# Mutating a minibinder against phosphinothricin acetyltransferase

Target, phosphinothricin acetyltransferase from Weissella soli: MTIRLATKADIPVMMDIYNQAVVRQGITADLTPKTLANREAWFAEHENDEQHPLFAYVNEAGMVVGYGYLGSFIDREGYDQVAELSYYFDHAAQGQGYGTKMVDWLINKALDLHYRKLIAIVAAGNVPSGKILSKFEFTLKGLLPEVMYTGAQFVDVEYWYLDISDRIWD

Starting binder, 85 residues: MEELKKKLKEIVDEVLADKSLTGDERYAELFTRQYNLFMESPAGRKIYFEHRQGLSLFNHELAAYPDDPEIRKEFDEFVEEIFSQ

The two are predicted to dock like this:
């Protein structure tokens, strides 16, 4: 299995994986499946931005089964040293340790890019994501009650935090 | 298997017949209803995982050109292929 930079050829499969999360509800704040054009525009935002890289997870059969990226936490200059960490996996690929490997990969890339802090924003019902984040010493630092509509109900949103400013300092 | 195939074709018929939908809305309905259908059974989940890229590409074409009989014919042939043994 391999983690590599995503390419334009990966856009249809990344779109499908994201739309699975949309339809399952309680994972992302989007309520309606995204179109190819929407995902092409989203990919273009990452393609030439070395500070916000996007990676595809390729299994041993050569299939893209997930993706992950570093994004802007808040798009203001004072937050330039903080990244938001996000990842999504095909439902059929979940529970196989791929999310753990992706988070490890993204933390290492964040260190290479000199980020000081990582944030993961997680809907409260997304228990598998919380378990993965805890393995890497993320801690829950914020909870906004009932701020995200899932299509059926309002759920809490959790802000998970990791300080990496002192890792591999030298 | 025949029931899953029948329901898939019914979803496509119903979505494409709704003239109040835009192309983006048609795609969203096709994706959502098909995904939920396929997730109802182990056999459906297997077919979906193996063929999700083809289903997605056809759903974009069907959504963009809901009245094109050649696109519908190609989709129907694809469906017969993925449900054959």
């Amino acid at each position: 299995m391999t983690i590599r930079l995503a390419t334009k050829a990966d856009i249809p499969v990344m779109m499908d994986i994201y739309n699975q999360a949309v339809v399952r509800q309680g994972i992302t704040a989007d309520l309606t499946p995204k179109t190819l054009a929407n995902r092409e525009a989203w990919f273009a935002e990452h393609e030439n931005d070395e500070q916000h890289p996007l990676f595809a997870y390729v299994n041993e059969a050569g299939m893209v089964v997930g993706y992950g990226y570093l994004g802007s936490f808040i798009d203001r200059e004072g937050y330039d040293q903080v990244a938001e960490l996000s990842y999504y996996f095909d439902h059929a690929a979940q529970g196989q340790g791929y999310g753990t490997k992706m988070v490890d990969w993204l933390i290492n890339k964040a260190l290479d890019l000199h980020y000081r802090k990582l944030i993961a924003i997680v809907a409260a019902g997304n228990v598998p994501s919380g378990k993965i984040l805890s393995k890497f010493e993320f801690t829950l630092k914020g909870l906004l009650p009932e701020v995200m509509y899932t299509g059926a109900q309002f759920v809490d949103v959790e802000y998970w935090y990791l300080d990496i400013s002192d890792r591999i300092w030298d | 298997m025949e029931e899953l195939k029948k329901k898939l074709k019914e979803i496509v018929d119903e979505v494409l017949a709704d003239k109040s939908l835009t192309g983006d809305e048609r795609y969203a309905e096709l994706f959502t209803r098909q995904y939920n259908l396929f997730m109802e059974s182990p056999a459906g989940r297997k077919i979906y995982f193996e063929h999700r890229q083809g289903l997605s590409l056809f759903n974009h074409e069907l959504a963009a050109y809901p009245d094109d009989p050649e696109i519908r014919k190609e989709f129907d042939e694809f469906v017969e292929e993925i449900f054959s043994q």

The binder's second helix lay against target Asn19, Gln20, Val23, Arg24, Pro33 and Thr35. Its third helix reached the target's acidic Asp16 and Asp90 and nonpolar Met15, Leu36 and Met63. Each variant was made from, and compared with, the best design so far, called the template. All structures and binding effects here were computed and would need experimental confirmation.

## p.Ser20Asp

Binder Ser20, in a loop, had no stable target contact. The predicted result was parity with the template, which was retained. Aspartate made no stable contact either.

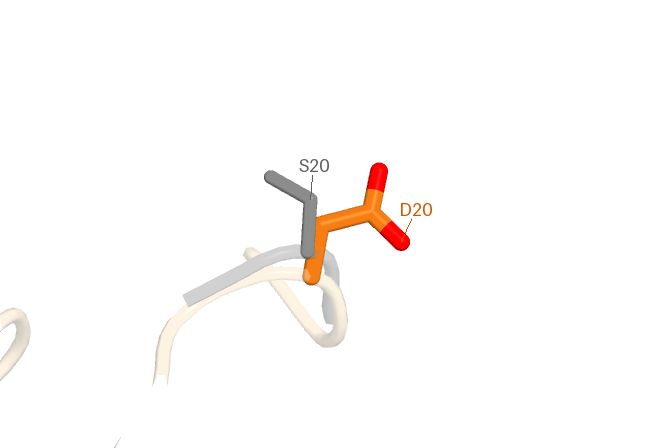
p.Ser20Asp, with the old side chain gray and the new orange; target residues, blue in other close-ups, are too distant to appear. Throughout, dashed lines are the polar contacts of just the one model drawn; the discussion ignores those that don't recur across predictions.

## p.Tyr35Asn/p.Arg52Gly

Binder Tyr35 rested against target Gln20, Val23 and Arg24. Binder Arg52 formed salt bridges with target Asp16 and Asp90 and hydrogen-bonded to the Val64 backbone. Calculations indicated that the mutations strongly disfavored complex formation. No reliable binding arrangement emerged; losing the ring, the charge or both could have been responsible.

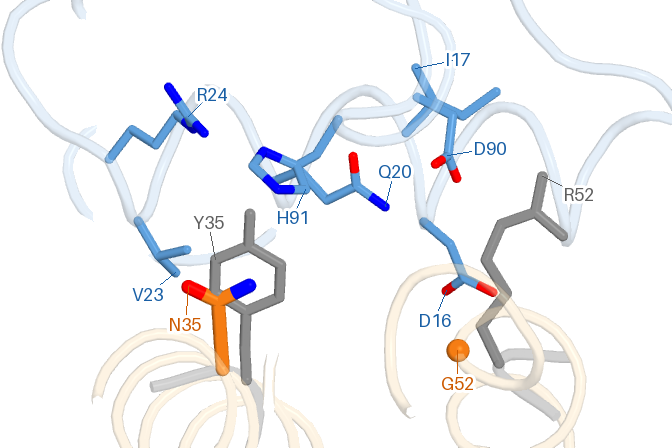
p.Tyr35Asn/p.Arg52Gly near target Asp16, Gln20, Val23, Arg24 and Asp90.

## p.Tyr27His/p.Arg52Tyr

Binder Tyr27 grazed target Met15, Asn19 and Lys34, while Arg52 bridged the target aspartates. The pair was predicted to be very unfavorable for binding. The binder's placement became uncertain. Tyrosine cannot form arginine's salt bridges, a plausible but unisolated cause.

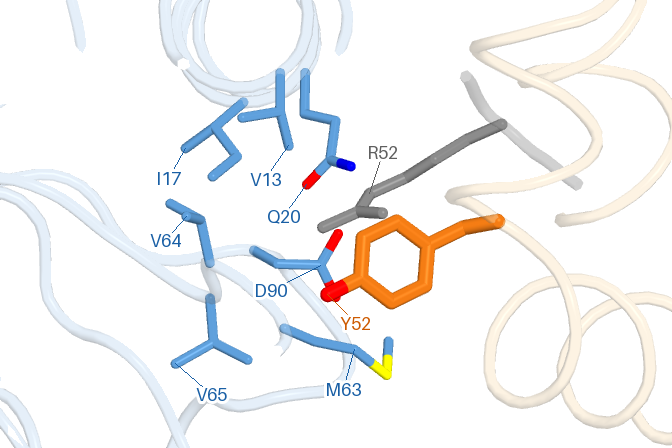
p.Arg52Tyr near target Val13, Ile17, Val64 and Asp90.

## p.Tyr27Phe/p.Tyr35Arg

This variant replaced the lightly engaged binder Tyr27 and the Tyr35 that covered target Gln20, Val23 and Arg24. Modelled binding showed a large loss, with no dependable pose. A positive charge beside target Arg24 seemed a likelier culprit than removing a hydroxyl at binder position 27.

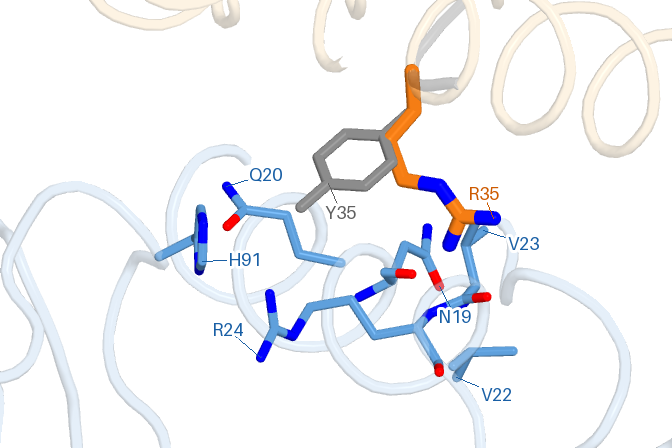
p.Tyr35Arg, laid onto the template's pose, near target Gln20, Val23 and Arg24.

## p.Phe31Met

Binder Phe31 nestled among target Asn19, Gln20, Val23 and Pro33. Calculations indicated that methionine disfavored complex formation. Its contacts could not be assigned confidently, but a flexible chain probably filled this space less well than a flat, rigid ring.

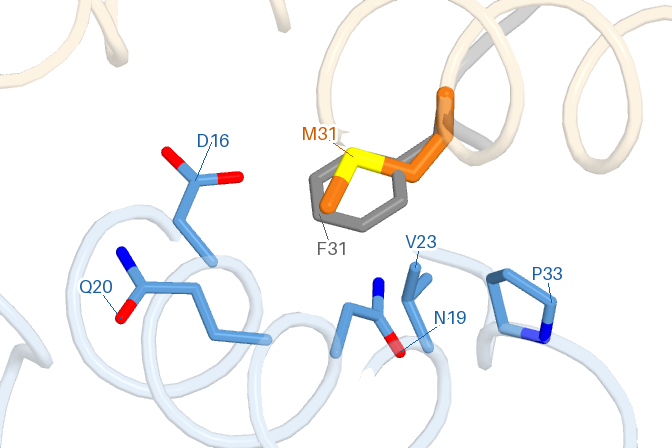
p.Phe31Met among target Asn19, Gln20, Val23 and Pro33.

## p.Met39Glu

Binder Met39, on the second helix, only brushed target His91. The mutation was predicted to be favorable for binding and entered the template. Glutamate formed a salt bridge with target Arg24, the likely source of the gain. Binder Tyr48 also settled against target Asp16, and binder His60 against target Thr35.

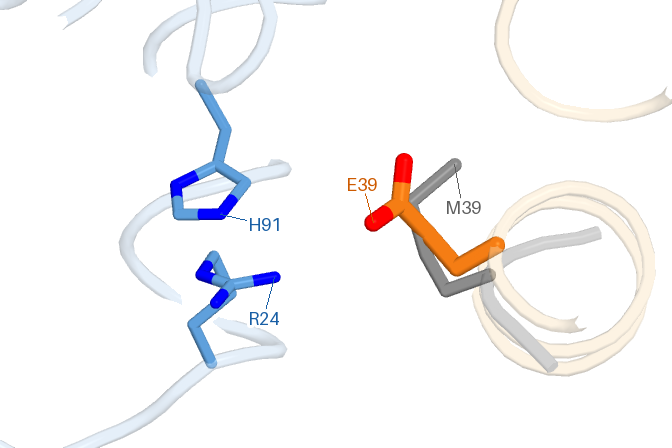
p.Met39Glu beside target Arg24 and His91.

## p.Phe31Trp/p.Glu39Ile

Binder Phe31 occupied the patch around target Val23, and Glu39 paired with target Arg24. Predicted binding fell far below the template's. The model found no convincing complex. Tryptophan may have been too bulky, and isoleucine could not supply a salt bridge.

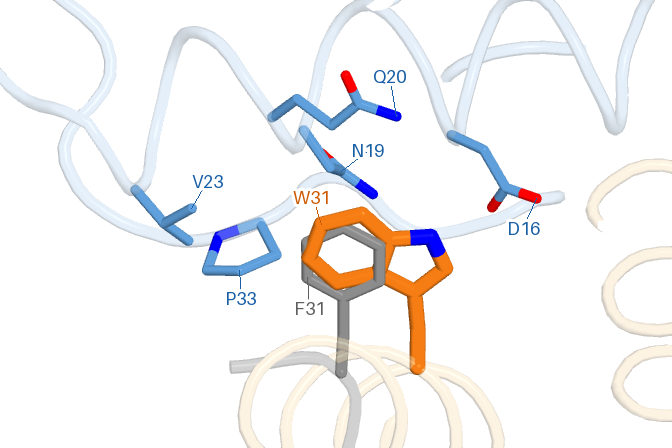
p.Phe31Trp among target Asn19, Gln20, Val23 and Pro33.

## p.Tyr27Met/p.Phe49Leu

In this template, binder Tyr27 contacted target Thr35, and binder Phe49 lay against target Met63, Asp90 and Ala92. The mutations were computed to disfavor complex formation strongly, leaving the pose unresolved. Both kept hydrophobic character but removed a ring, suggesting that shape mattered at one position or both.

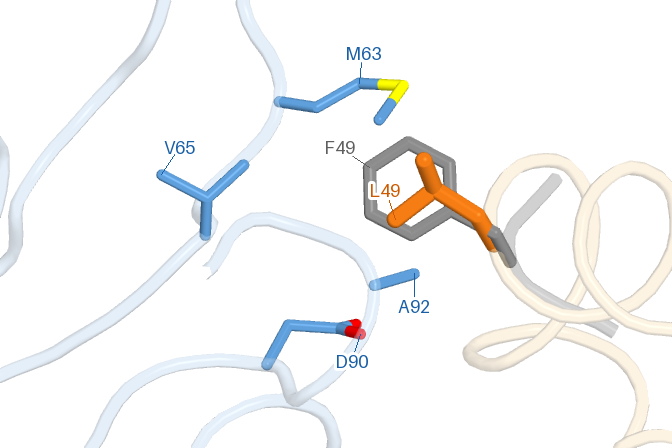
p.Phe49Leu near target Met63, Val65, Asp90 and Ala92.

## p.Asn36Asp/p.Arg52Gln

Binder Asn36 skimmed target Val23, while Arg52 engaged target Asp16, Asp90 and Val64. The variant was predicted to be highly unfavorable for binding and could not be placed reliably. Glutamine can donate hydrogen bonds but lacks arginine's charge; aspartate beside nonpolar Val23 may also have hurt.

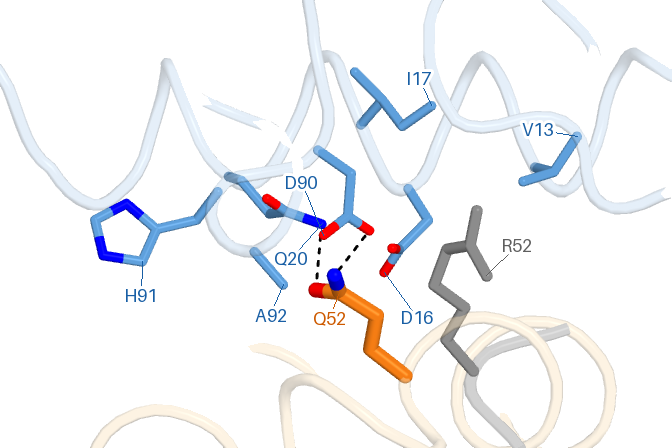
p.Arg52Gln near target Val13, Asp16 and Asp90.

## p.Tyr35Asn/p.Ser56Trp

Binder Tyr35 covered target Gln20, Val23 and Arg24, whereas binder Ser56 lay at the edge of target Met15 and Asp16. The computed result was a large loss of binding, without a trustworthy pose. Asparagine may have left a gap, or tryptophan may have crowded the interface.

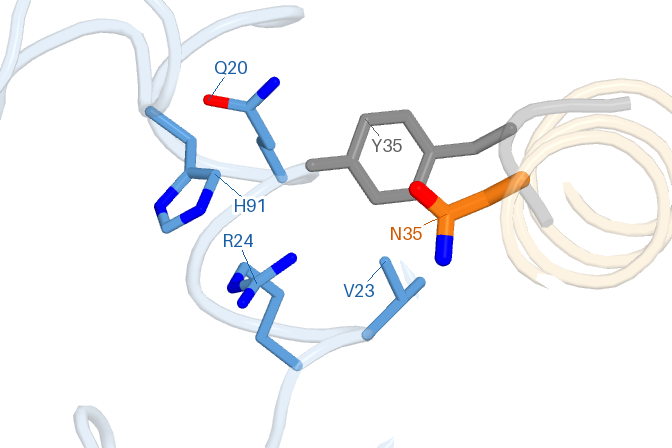
p.Tyr35Asn near target Gln20, Val23 and Arg24.

## p.Asn36Phe/p.Ala64Tyr

Binder Asn36 had marginal contact with target Val23, and binder Ala64 had no steady partner. Calculations indicated that the pair favored complex formation, and both were kept. Phe36 now pressed against Val23, while Tyr64 just reached target Thr35. Burying the valine plausibly helped, although neither mutation was tested alone. Binder Phe31 gained contact with target Asp16, but Arg52 lost its salt bridge to that residue, and binder His60 lost contact with target Met15.

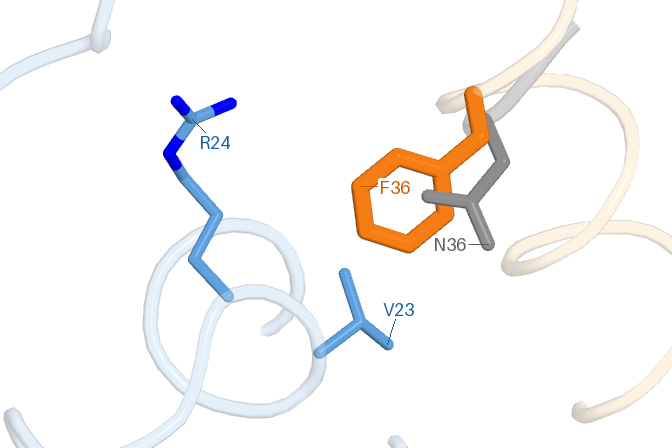
p.Asn36Phe beside target Val23 and Arg24.

## p.Tyr27Ile/p.Phe36Glu

Binder Tyr27 now leaned on target Met15, and Phe36 on target Val23. The mutations were predicted to be very unfavorable for binding. Ile27 contacted target Thr35 instead, and Glu36 scarcely reached Val23. Binder Arg52 regained its salt bridge to target Asp16, Ser56 hydrogen-bonded to that aspartate, and His60 returned to target Met15. These additions apparently could not offset the loss of the rings.

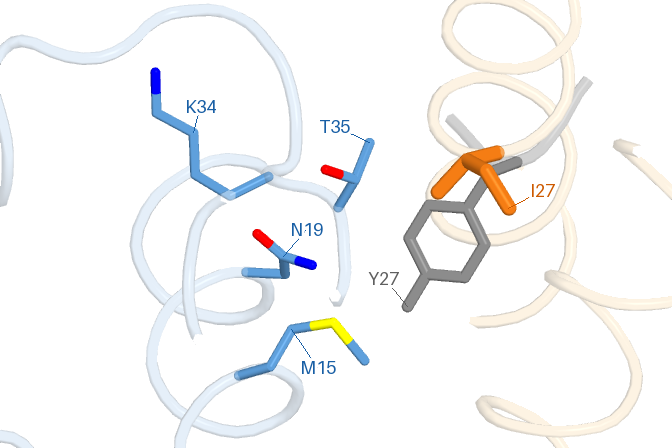
p.Tyr27Ile near target Met15, Asn19, Lys34 and Thr35.

## p.Glu2Asp

Binder Glu2, on the first helix, had no persistent target contact. Modelled binding was about level with the template, which remained unchanged. Aspartate preserved the charge and likewise found no partner.

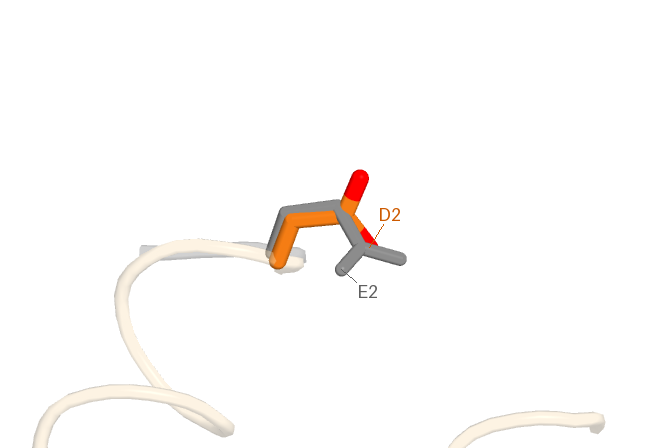
p.Glu2Asp, with no target residue close enough to be drawn.

## p.Tyr48Arg

Binder Tyr48, on the third helix, lay against target Asp16 and hydrogen-bonded to it. Calculations indicated that arginine favored complex formation, so it was carried forward. Arg48 formed salt bridges with target Asp16 and Asp90, probably suiting this acidic patch better than a neutral hydroxyl. Binder Phe49 lost a contact with target Val65.

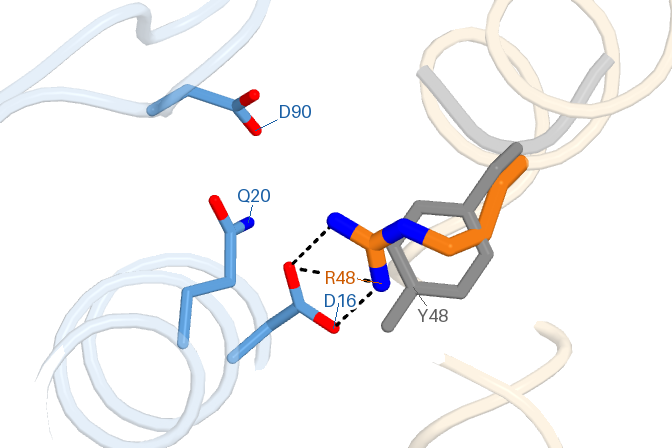
p.Tyr48Arg near target Asp16, Gln20 and Asp90.

## p.Glu39Arg

Binder Glu39 held its salt bridge with target Arg24. Reversing the charge was predicted to be severely unfavorable for binding. No credible pose remained, presumably because attraction had become repulsion.

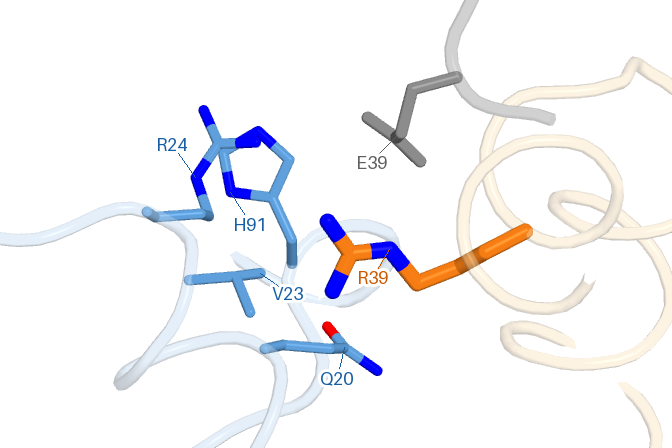
p.Glu39Arg, laid onto the template's pose, near target Arg24 and His91.

## p.Tyr27Phe/p.His60Asn

Binder Tyr27 contacted target Met15, and binder His60 contacted target Leu36. The predicted result was a gain over the template, and both mutations were adopted. Phe27 lay against target Met15, Lys34 and Thr35, while Asn60 maintained the Leu36 contact. The ring may have seated better without its hydroxyl, though the credit could not be divided. This also pointed to p.Tyr35Arg as the problem in the earlier Phe27 variant.

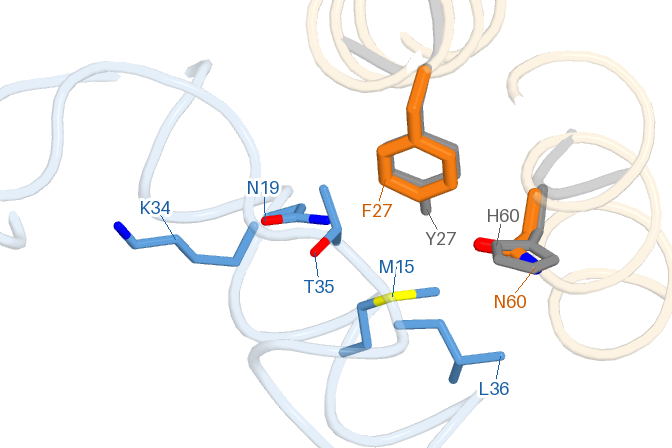
p.Tyr27Phe/p.His60Asn near target Met15, Lys34, Thr35 and Leu36.

## The final design

The best design carried p.Tyr27Phe/p.Asn36Phe/p.Met39Glu/p.Tyr48Arg/p.His60Asn/p.Ala64Tyr. It was predicted to bind far better than the starting binder, with a confidently modelled interface.

Final sequence: MEELKKKLKEIVDEVLADKSLTGDERFAELFTRQYFLFEESPAGRKIRFEHRQGLSLFNNELAYYPDDPEIRKEFDEFVEEIFSQ

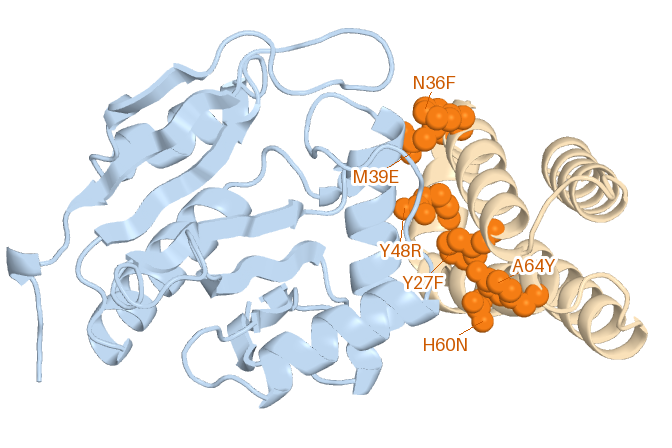
The final complex, with the target pale blue, the binder pale orange and the changed side chains as orange spheres.

## What the target wanted

The predictions favored aromatic side chains along the binder's second helix: Phe31, Tyr35 and Phe36 around target Val23, and Phe27 beside target Met15, Lys34 and Thr35. On the third helix, they favored keeping Phe49 against target Met63. Only at position 31 was a ring's importance in this group tested alone.

They also favored complementary charge, with binder Arg48 and Arg52 facing the target's Asp16 and Asp90 patch. Glutamate was preferred at binder position 39, near target Arg24, although its salt bridge was not among the final model's contacts.

The calculations argued against methionine at binder position 31 and arginine at 39. Less directly, through paired mutations, they argued against replacing Tyr35 or Arg52, enlarging Phe31 or Ser56, and placing an acid at 36. The mutations tried away from the interface, at binder positions 2 and 20, made little predicted difference.